# A nanobody against the helical surface of a DMP19-family protein

A phenylalanine set among leucine, isoleucine and alanine side chains marked the site on this target, a DNA mimic protein DMP19 C-terminal domain-containing protein from Pseudomonadota. Around this apolar patch, the helices carried aspartates, glutamates, glutamines and an arginine.

Target sequence: MKGAGWTLDALSDEDQQLVALWRMEADINNGGFMQFQCNWGDPTCQLALRALQAMGAMQTHAILAGMRGLLDRLEDDPAIEELADLYDALSEDEQQALEAFEDAYFERPEDLARLGLLHFGAERL

Starting nanobody (VHH): QVQLVESGGGLVQAGGSLRLSCTASGRTSGITEMAWFRQAPGKERDRVSAIWLVVGATWYHDSVKGRFTISRDNAKNTVYLQMNSLKPEDTAVYYCAARDGGNIGSYGSYDYWGQGTQVTVSS

The two are predicted to dock like this:
């Protein structure tokens, strides 16, 4: 099941962006940014960032980019193998920053459904 | 496309204070983090403090916790480093750096750097 979601290459670029946005919303709402990143990795995060920029959702874009940026220090850490390892590898300051970013995400600074319909829905007609 | 300009460095006696400023200009809307680094002669460049601009969260290296404070002025695209209780070992060139959140593939690096400002703490 998980392997099927890794092969987005058959989809158009716009459909890949829509899938990435759906994955972002589903996983961040369910288990936060760490769930999203652990399930789908940087390829999906990069697609989500591109989609948010294309839709003009620049506050949500900055929040997602900021959350991903917290992981930059951990990039080559061989001790990180699972979700629990990743969160526990953050310093206390970094954990507090992640919580603040997630709080900002859940305040819904943009209406992503509306922006998505305006940007992607027009092209599907 | 982003320029960072530091100011506020100088000579100060041990125990004194300085405030550094870093002003960002150009296409700043993608900047998600700003940081201060320092480099003493013959040493590697080390991160001293950082601020995540969207949420205002901050980070400090253990050697400066309780003495240095990073802050921002949203209206001026400016980040400050208030340095109190300065010690001779704080002597270094201090650099401002910024990370563009859209550059995920540049892990562990900062996209923009200032020219640096000298801080000298005399005993």
């Amino acid at each position: 099941m998980k392997g099927a979601g890794w092969t987005l290459d058959a989809l158009s670029d716009e459909d890949q962006q829509l899938v990435a946005l759906w994955r972002m919303e589903a996983d961040i709402n369910n288990g936060g940014f760490m769930q999203f990143q652990c399930n789908w990795g940087d390829p999906t995060c990069q697609l989500a960032l591109r989609a948010l920029q294309a839709m003009g959702a620049m506050q949500t874009h900055a929040i997602l980019a900021g959350m991903r940026g917290l992981l930059d220090r951990l990039e080559d850490d061989p001790a990180i193998e699972e979700l629990a390892d990743l969160y526990d590898a953050l310093s206390e300051d970094e954990q507090q920053a992640l919580e603040a970013f997630e709080d900002a995400y859940f305040e819904r600074p943009e209406d992503l459904a509306r922006l998505g319909l305006l940007h992607f829905g027009a092209e599907r007609l | 496309q982003v320029q960072l300009v530091e100011s506020g460095g100088g000579l100060v006696q041990a125990g004194g204070s300085l405030r550094l400023s870093c002003t960002a200009s150009g296409r700043t809307s993608g900047i998600t983090e700003m940081a201060w680094f320092r480099q003493a002669p013959g040493k590697e460049r080390d991160r001293v403090s950082a601020i995540w601009l969207v949420v205002g969260a901050t980070w400090y290296h253990d050697s400066v916790k309780g003495r240095f404070t990073i802050s921002r002025d949203n209206a001026k695209n400016t980040v400050y480093l208030q340095m109190n209780s300065l010690k001779p070992e704080d002597t270094a060139v201090y650099y401002c750096a910024a990370r563009d959140g859209g550059n995920i593939g540049s892990y562990g690096s900062y996209d923009y750097w200032g020219q640096g400002t000298q801080v000298t703490v005399s005993s």

Residues are numbered sequentially along each chain, not by an antibody scheme. Nothing here was measured: the structures and all effects on binding were computed, and are at best plausible estimates.

In the starting model, the binder's CDR2 covered the patch. Its Trp52, Val54 and Val55 converged on target Phe101, while Ala57 met target Ala97 and Trp59 lay against target Asp93. In CDR3, Arg99 paired with target Asp72, Ile104 rested on target Gln46, Leu49 and Arg68, and Tyr107 hydrogen-bonded to target Asp42 and Arg68. Every swap was made in the binder, and each design was built from, and compared with, the best design so far.

## The salt bridge to target Asp72

The first design combined T58Y in CDR2 with R99N in CDR3 and was strongly disfavored by the calculation. Thr58 had only grazed target Asp93, whereas Arg99 had formed a salt bridge with target Asp72. The variant could not be placed reliably, and the effects of the two swaps could not be separated.

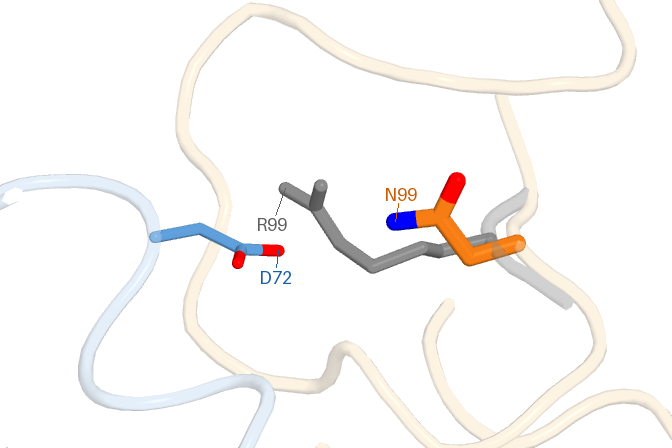
R99N near target Asp72, with the variant laid onto the earlier pose; the old side chain is gray, the new one orange and the target's residues blue. Only one of the repeated predictions is pictured each time, with dashes for its possible hydrogen bonds; the text follows the consensus of the predictions, so the two can differ.

R99N alone was disfavored, though less severely. Again no dependable pose emerged. Asparagine is short and neutral, so losing the charge pair with target Asp72 was the likely cost, and the comparison suggested that T58Y had added harm of its own. The starting nanobody remained the best design so far.

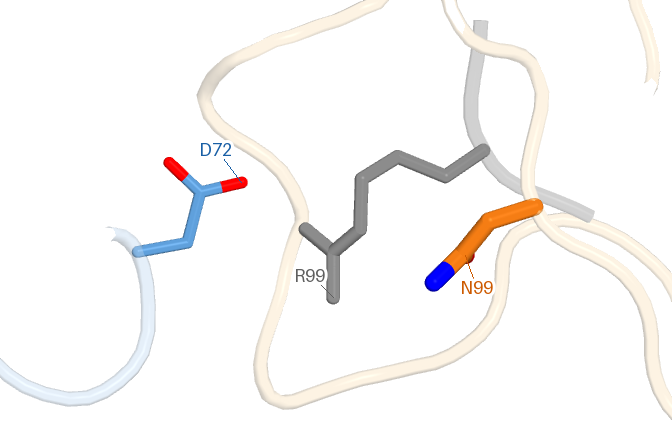
R99N beside target Asp72.

## The apolar patch and its neighboring helices

W52Y, in CDR2, was favored by the calculation and carried forward. Tyrosine touched the same target residues as tryptophan: Leu70, Ala97 and Phe101. The smaller aromatic ring may have fitted more comfortably, but the contacts did not explain the gain.

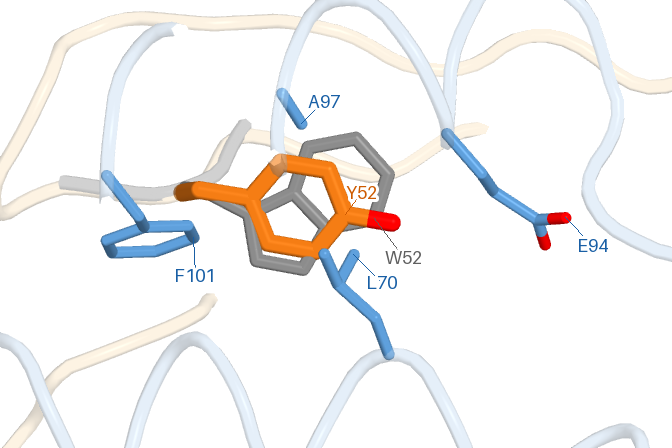
W52Y among target Leu70, Glu94, Ala97 and Phe101.

Next came G102F and G105N in CDR3, a pair the calculation favored. Gly102 had scarcely reached target His61, but Phe102 lay against target Gln53, Met58 and His61. Position 105 went from no lasting contact to a light touch on target Gln46. An aromatic ring suits methionine and histidine neighbors, so the added packing offered a plausible reason, although neither swap was tested alone. Both were kept.

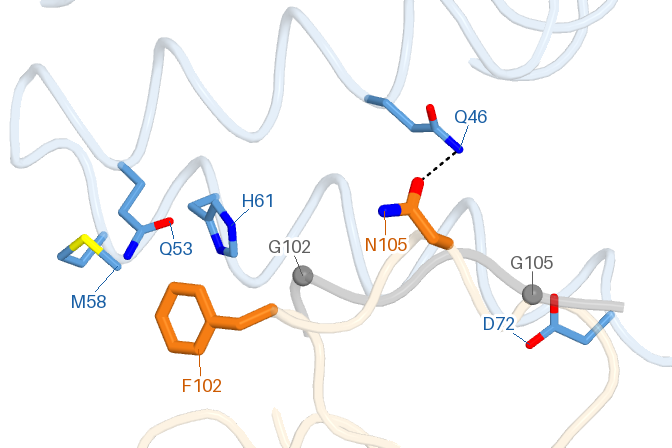
G102F and G105N with target Gln46, Gln53, Met58, His61 and Asp72.

W59R in CDR2 together with I104F in CDR3 was heavily disfavored. Trp59 had rested on target Asp93 and Glu94, and Ile104 on target Gln46 and Leu49. Arginine might seem a natural partner for those acids, yet the variant found no convincing pose. Either losing the broad indole face or crowding in a phenyl ring could have been responsible, and neither swap was kept.

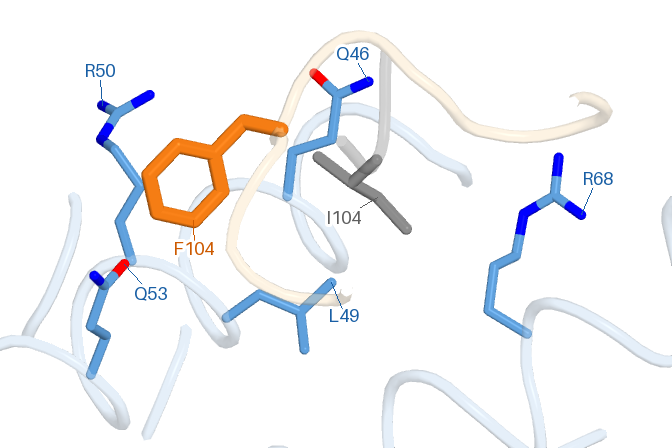
I104F with target Gln46, Leu49, Arg50, Gln53 and Arg68.

M34I in CDR1, paired with the reversal N105G, was favored. Neither methionine nor isoleucine at 34 held a contact with the target, and restoring Gly105 gave up the faint touch on target Gln46. Elsewhere, binder Tyr107 gained packing against target Glu75, while the backbone of binder Gly108 lost a hydrogen bond to target Asp72. These shifts did not clearly account for the result; internal packing or loop shape may have changed. The best design so far now carried M34I, W52Y and G102F.

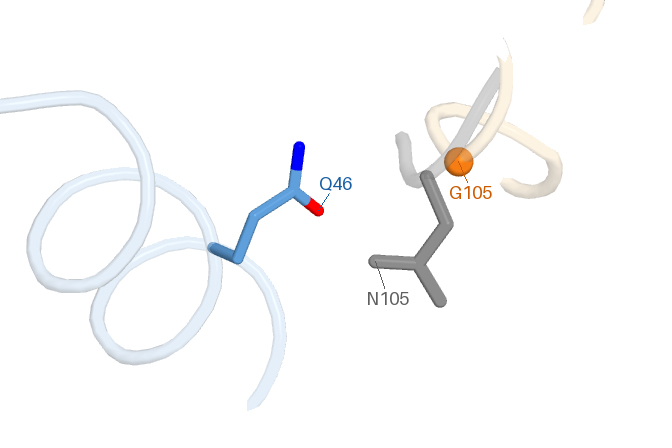
N105G near target Gln46.

## The contact faces of CDR2 and CDR3

The design with R99S and Y107W, both in CDR3, was strongly disfavored. Ser99 held no contact, so the salt bridge to target Asp72 was gone. Tyr107 had spanned target Asp42, Arg68 and Glu75, whereas Trp107 lay on target Arg68 and Asp72. A neutral ring beside that aspartate was probably a poor substitute for a positive charge, though either swap could have contributed.

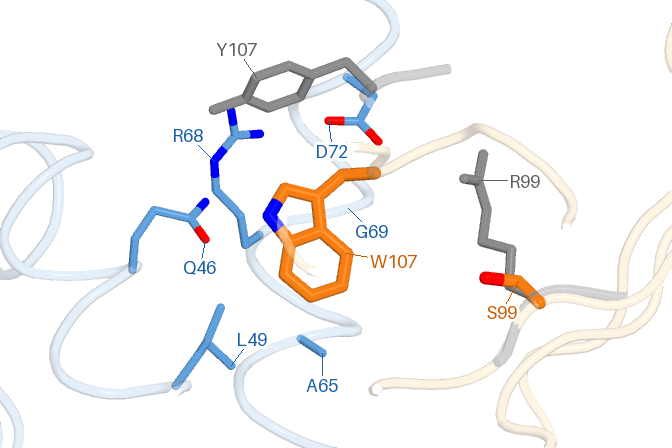
Y107W and R99S with target Gln46, Leu49, Arg68 and Asp72, the old binder laid onto the new pose.

With V55L in CDR2 and G108N in CDR3, the design was disfavored by a wide margin. Val55 had sat against target Ala100 and Phe101, and Gly108 had just brushed target Asp72. Both swaps added bulk, but without a trustworthy pose, crowding remained a guess.

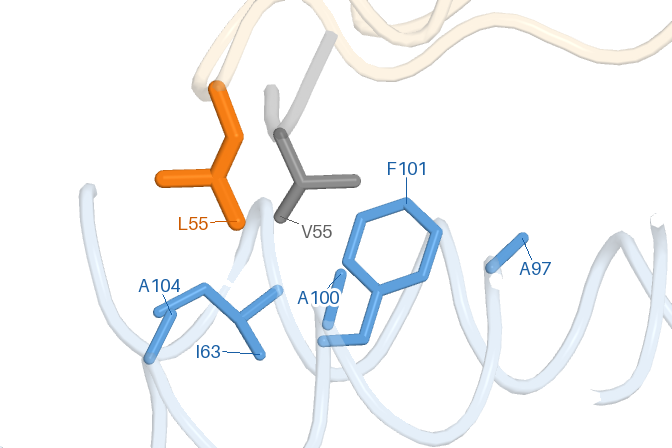
V55L with target Ile63, Ala97, Ala100, Phe101 and Ala104.

Y52L and G101L put a leucine in each loop, and the calculation strongly disfavored them. Tyr52 had covered target Leu70, Ala97 and Phe101, while binder Gly101 had skimmed target His61 and Ala65. The variant's placement was uncertain. Leucine is apolar but lacks tyrosine's flat face, and it allows less backbone freedom than glycine; either difference might have mattered.

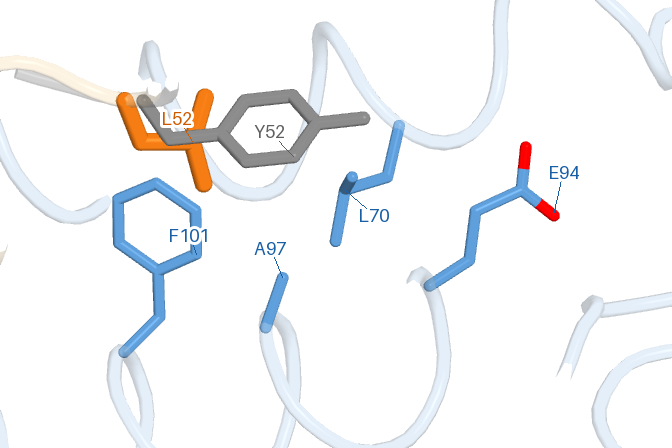
Y52L with target Leu70, Glu94, Ala97 and Phe101, the variant laid onto the earlier pose.

Y52W and F102G restored two starting residues and were sharply disfavored. Trp52 kept tyrosine's partners, but Gly102 lost target Gln53 and Met58 and hardly reached His61. Other binder contacts shifted: Val54 left target Ile63, Ile104 traded target Arg68 for Arg50, and Tyr107 traded target Glu75 for Gln46 and Leu49. The result agreed with the earlier gains and supported Tyr52 and Phe102 as a pair.

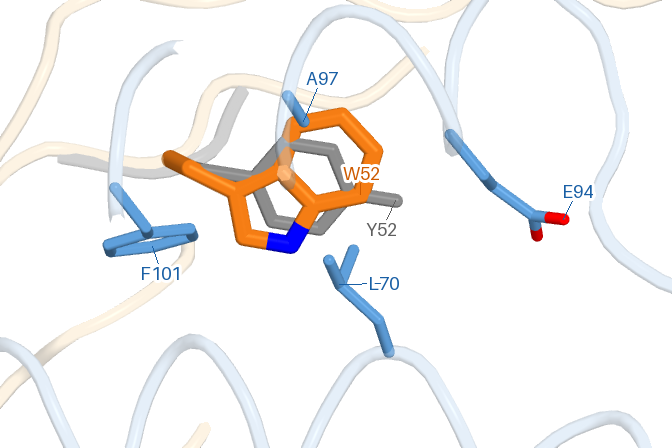
Y52W among target Leu70, Glu94, Ala97 and Phe101.

T32S in CDR1 with V55P in CDR2 was also strongly disfavored. Ser32 settled against target Ala65, which threonine had only grazed, and Pro55 added target Ala104 to valine's partners. Some contacts appeared elsewhere too, but binder Tyr52 lost target Ala97, binder Val54 lost target Phe101, and binder Trp59 lost a hydrogen bond to target Ser91. Proline restricts the backbone and may have bent CDR2, gaining local contact at its neighbors' expense, though it was not tested alone.

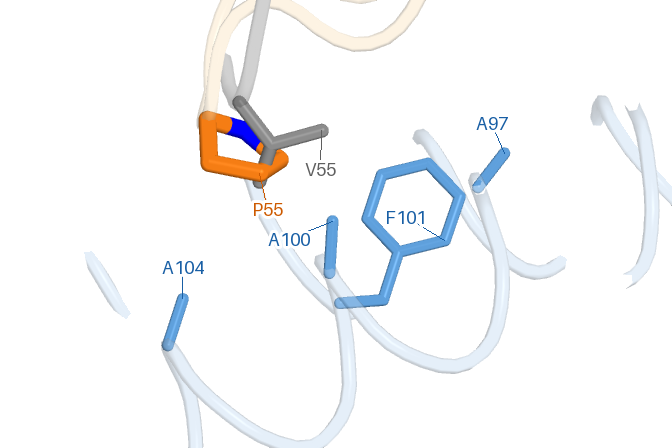
V55P with target Ala97, Ala100, Phe101 and Ala104.

## The CDR3 flank and the CDR2 tip

G108S, in CDR3, was neither favored nor disfavored, and was not kept. Glycine's marginal contact with target Asp72 disappeared with serine. Meanwhile binder Ile104 exchanged target Arg68 for Arg50, and the backbone of binder Gly105 gained a hydrogen bond to target Gln46. Position 108 seemed to contribute little directly.

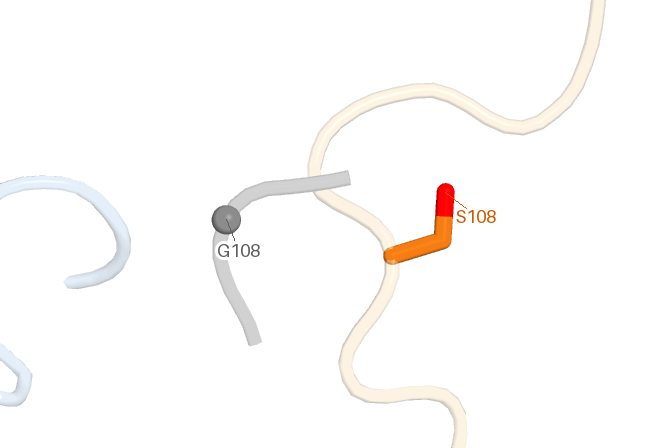
G108S, with the old binder laid onto the new pose and no target residue close enough to be drawn.

Combining V55H with G108A gave a design that the calculation heavily disfavored. No reliable pose showed what replaced valine's packing on target Ala100 and Phe101, or glycine's light touch on target Asp72. Since serine had been tolerated at 108, suspicion fell on the larger, more polar histidine facing the apolar patch.

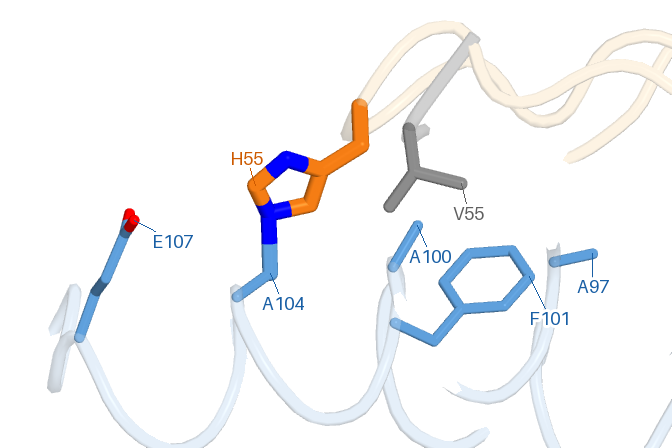
V55H with target Ala97, Ala100, Phe101, Ala104 and Glu107.

G108N alone left the calculation essentially indifferent and was set aside. Asn108 lay against target Asp72 and formed a backbone hydrogen bond to it, while binder Trp59 lost its bond to target Ser91. This clarified the earlier pairing of V55L with G108N: that large penalty probably came from Leu55, alone or in combination.

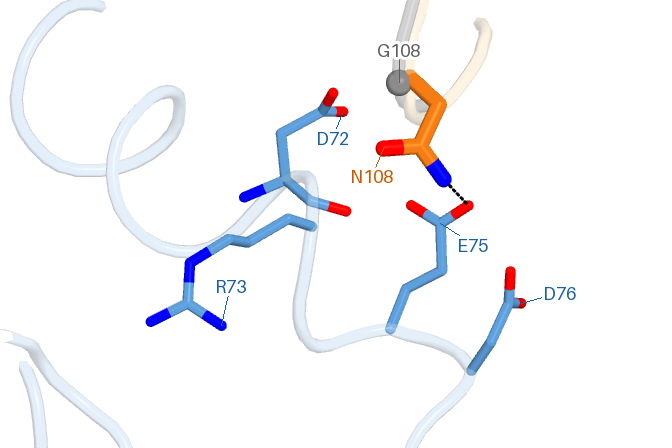
G108N with target Asp72, Arg73, Glu75 and Asp76.

## Around target Leu70, His61 and Ala62

Y52M and T58K, both in CDR2, were strongly disfavored. The ring that had covered target Leu70, Ala97 and Phe101 became a flexible chain, and lysine replaced a threonine that had just reached target Asp93. The complex could not be modelled with confidence, so nothing supported a new salt bridge. Loss of the ring was a plausible but unproven cause.

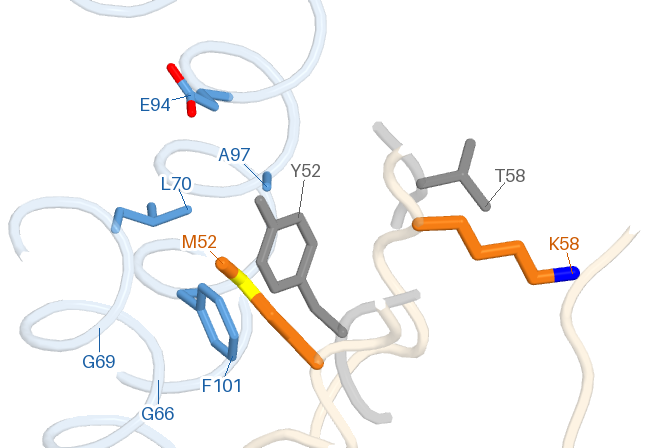
Y52M and T58K with target Gly66, Gly69, Leu70, Glu94, Ala97 and Phe101.

For Y52K with F102L, the result was again a heavily disfavored design. It removed the rings facing both the apolar patch and target Gln53, Met58 and His61, and it had no dependable pose. Burying lysine's charge would be expected to cost much. Every design lacking an aromatic residue at 52 had fared badly, although each had carried a second swap.

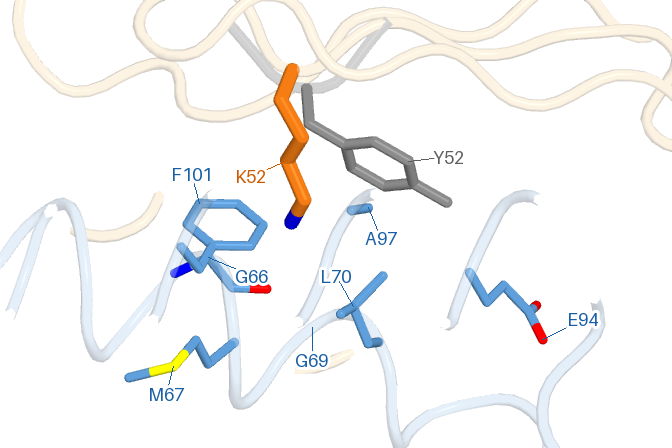
Y52K with target Met67, Leu70, Glu94, Ala97 and Phe101, the variant laid onto the earlier pose.

G101R, in CDR3, made no appreciable difference to the calculation and was not retained. Where glycine had skimmed target His61 and Ala65, arginine lay along target His61 and Ala62 and hydrogen-bonded to the backbone of target Met58. Hydrogen bonds also appeared from binder Tyr107 to target Gln37 and from the binder's Gly108 backbone to target Asp72. The cost of ordering and desolvating a long, charged side chain may have offset these gains.

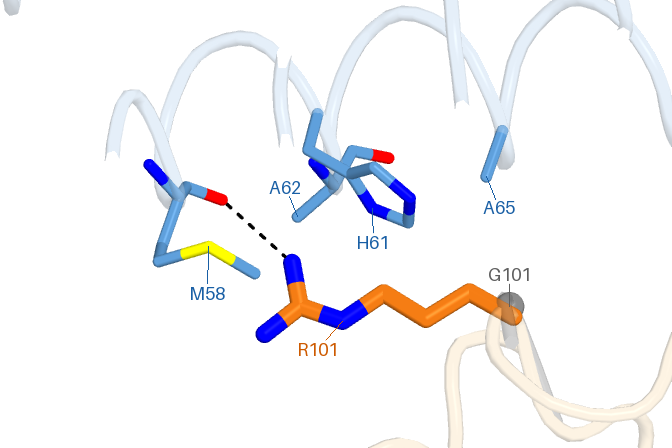
G101R with target Met58, His61, Ala62 and Ala65.

V54A and A57V moved bulk within CDR2 and were strongly disfavored. Val54 had reached target Ala62, Ile63 and Phe101, but alanine kept only Ala62. Val57 met target Ala97 just as alanine had, and the backbone of binder Tyr60 lost its hydrogen bond to target Asp93. The pair appeared to uncover part of the patch without gaining a new partner.

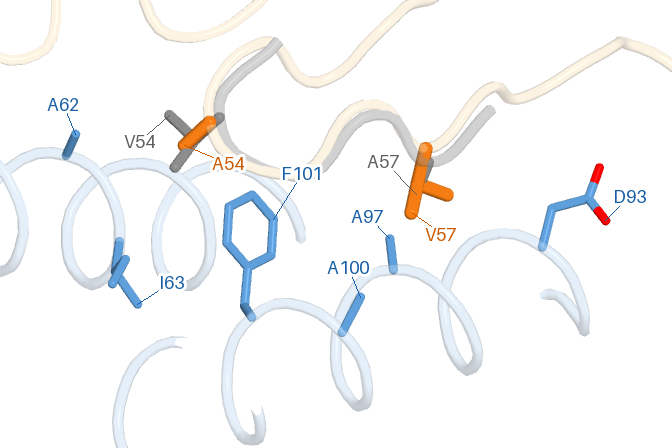
V54A and A57V with target Ala62, Ile63, Asp93, Ala97, Ala100 and Phe101.

## The whole interface

The best design overall carried M34I, W52Y and G102F. The calculation strongly favored it over the start, and its predicted interface was moderately confident.

Final sequence: QVQLVESGGGLVQAGGSLRLSCTASGRTSGITEIAWFRQAPGKERDRVSAIYLVVGATWYHDSVKGRFTISRDNAKNTVYLQMNSLKPEDTAVYYCAARDGFNIGSYGSYDYWGQGTQVTVSS

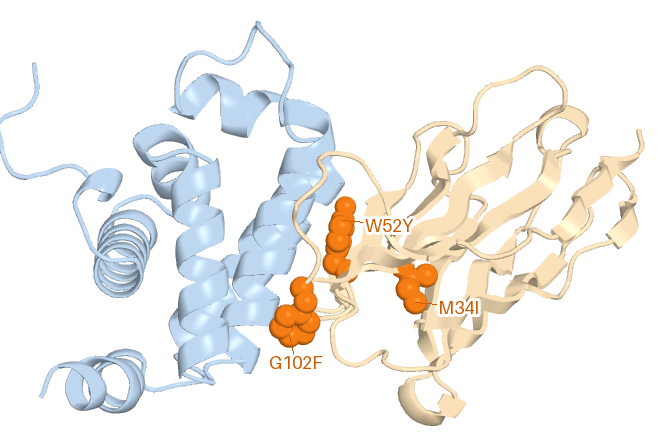
The whole final complex, with the target pale blue, the binder pale orange and the side chains that differ from the start as orange spheres.

The predictions favored a binder whose CDR2 fitted closely over the patch around target Phe101. That meant an aromatic ring at 52, with tyrosine preferred to tryptophan, and compact apolar side chains at Val54, Val55 and Ala57. Beside the patch, binder Trp59 lay on target Asp93 and Glu94 and hydrogen-bonded to target Ser91. The framework also engaged target Asp93, through the Tyr60 backbone and a Lys65 salt bridge.

In CDR3, the favored arrangement had a positive Arg99 opposite target Asp72 and an aromatic Phe102 on target Gln53, Met58 and His61. The branched, apolar Ile104 sat against target Leu49, Ala65 and Arg68, with its backbone bonded to target Gln46, and the Tyr107 ring spanned target Asp42, Arg68 and Glu75. Binder positions 101 and 108 tolerated the single swaps tried, but extra contacts there brought no predicted benefit.

The predictions argued against removing the charge at binder position 99. On the weaker evidence of paired swaps, they also argued against giving up the rings at 52, 59 or 102, shrinking Val54, replacing Val55 with leucine, histidine or proline, and enlarging Thr58, Ile104 or Tyr107.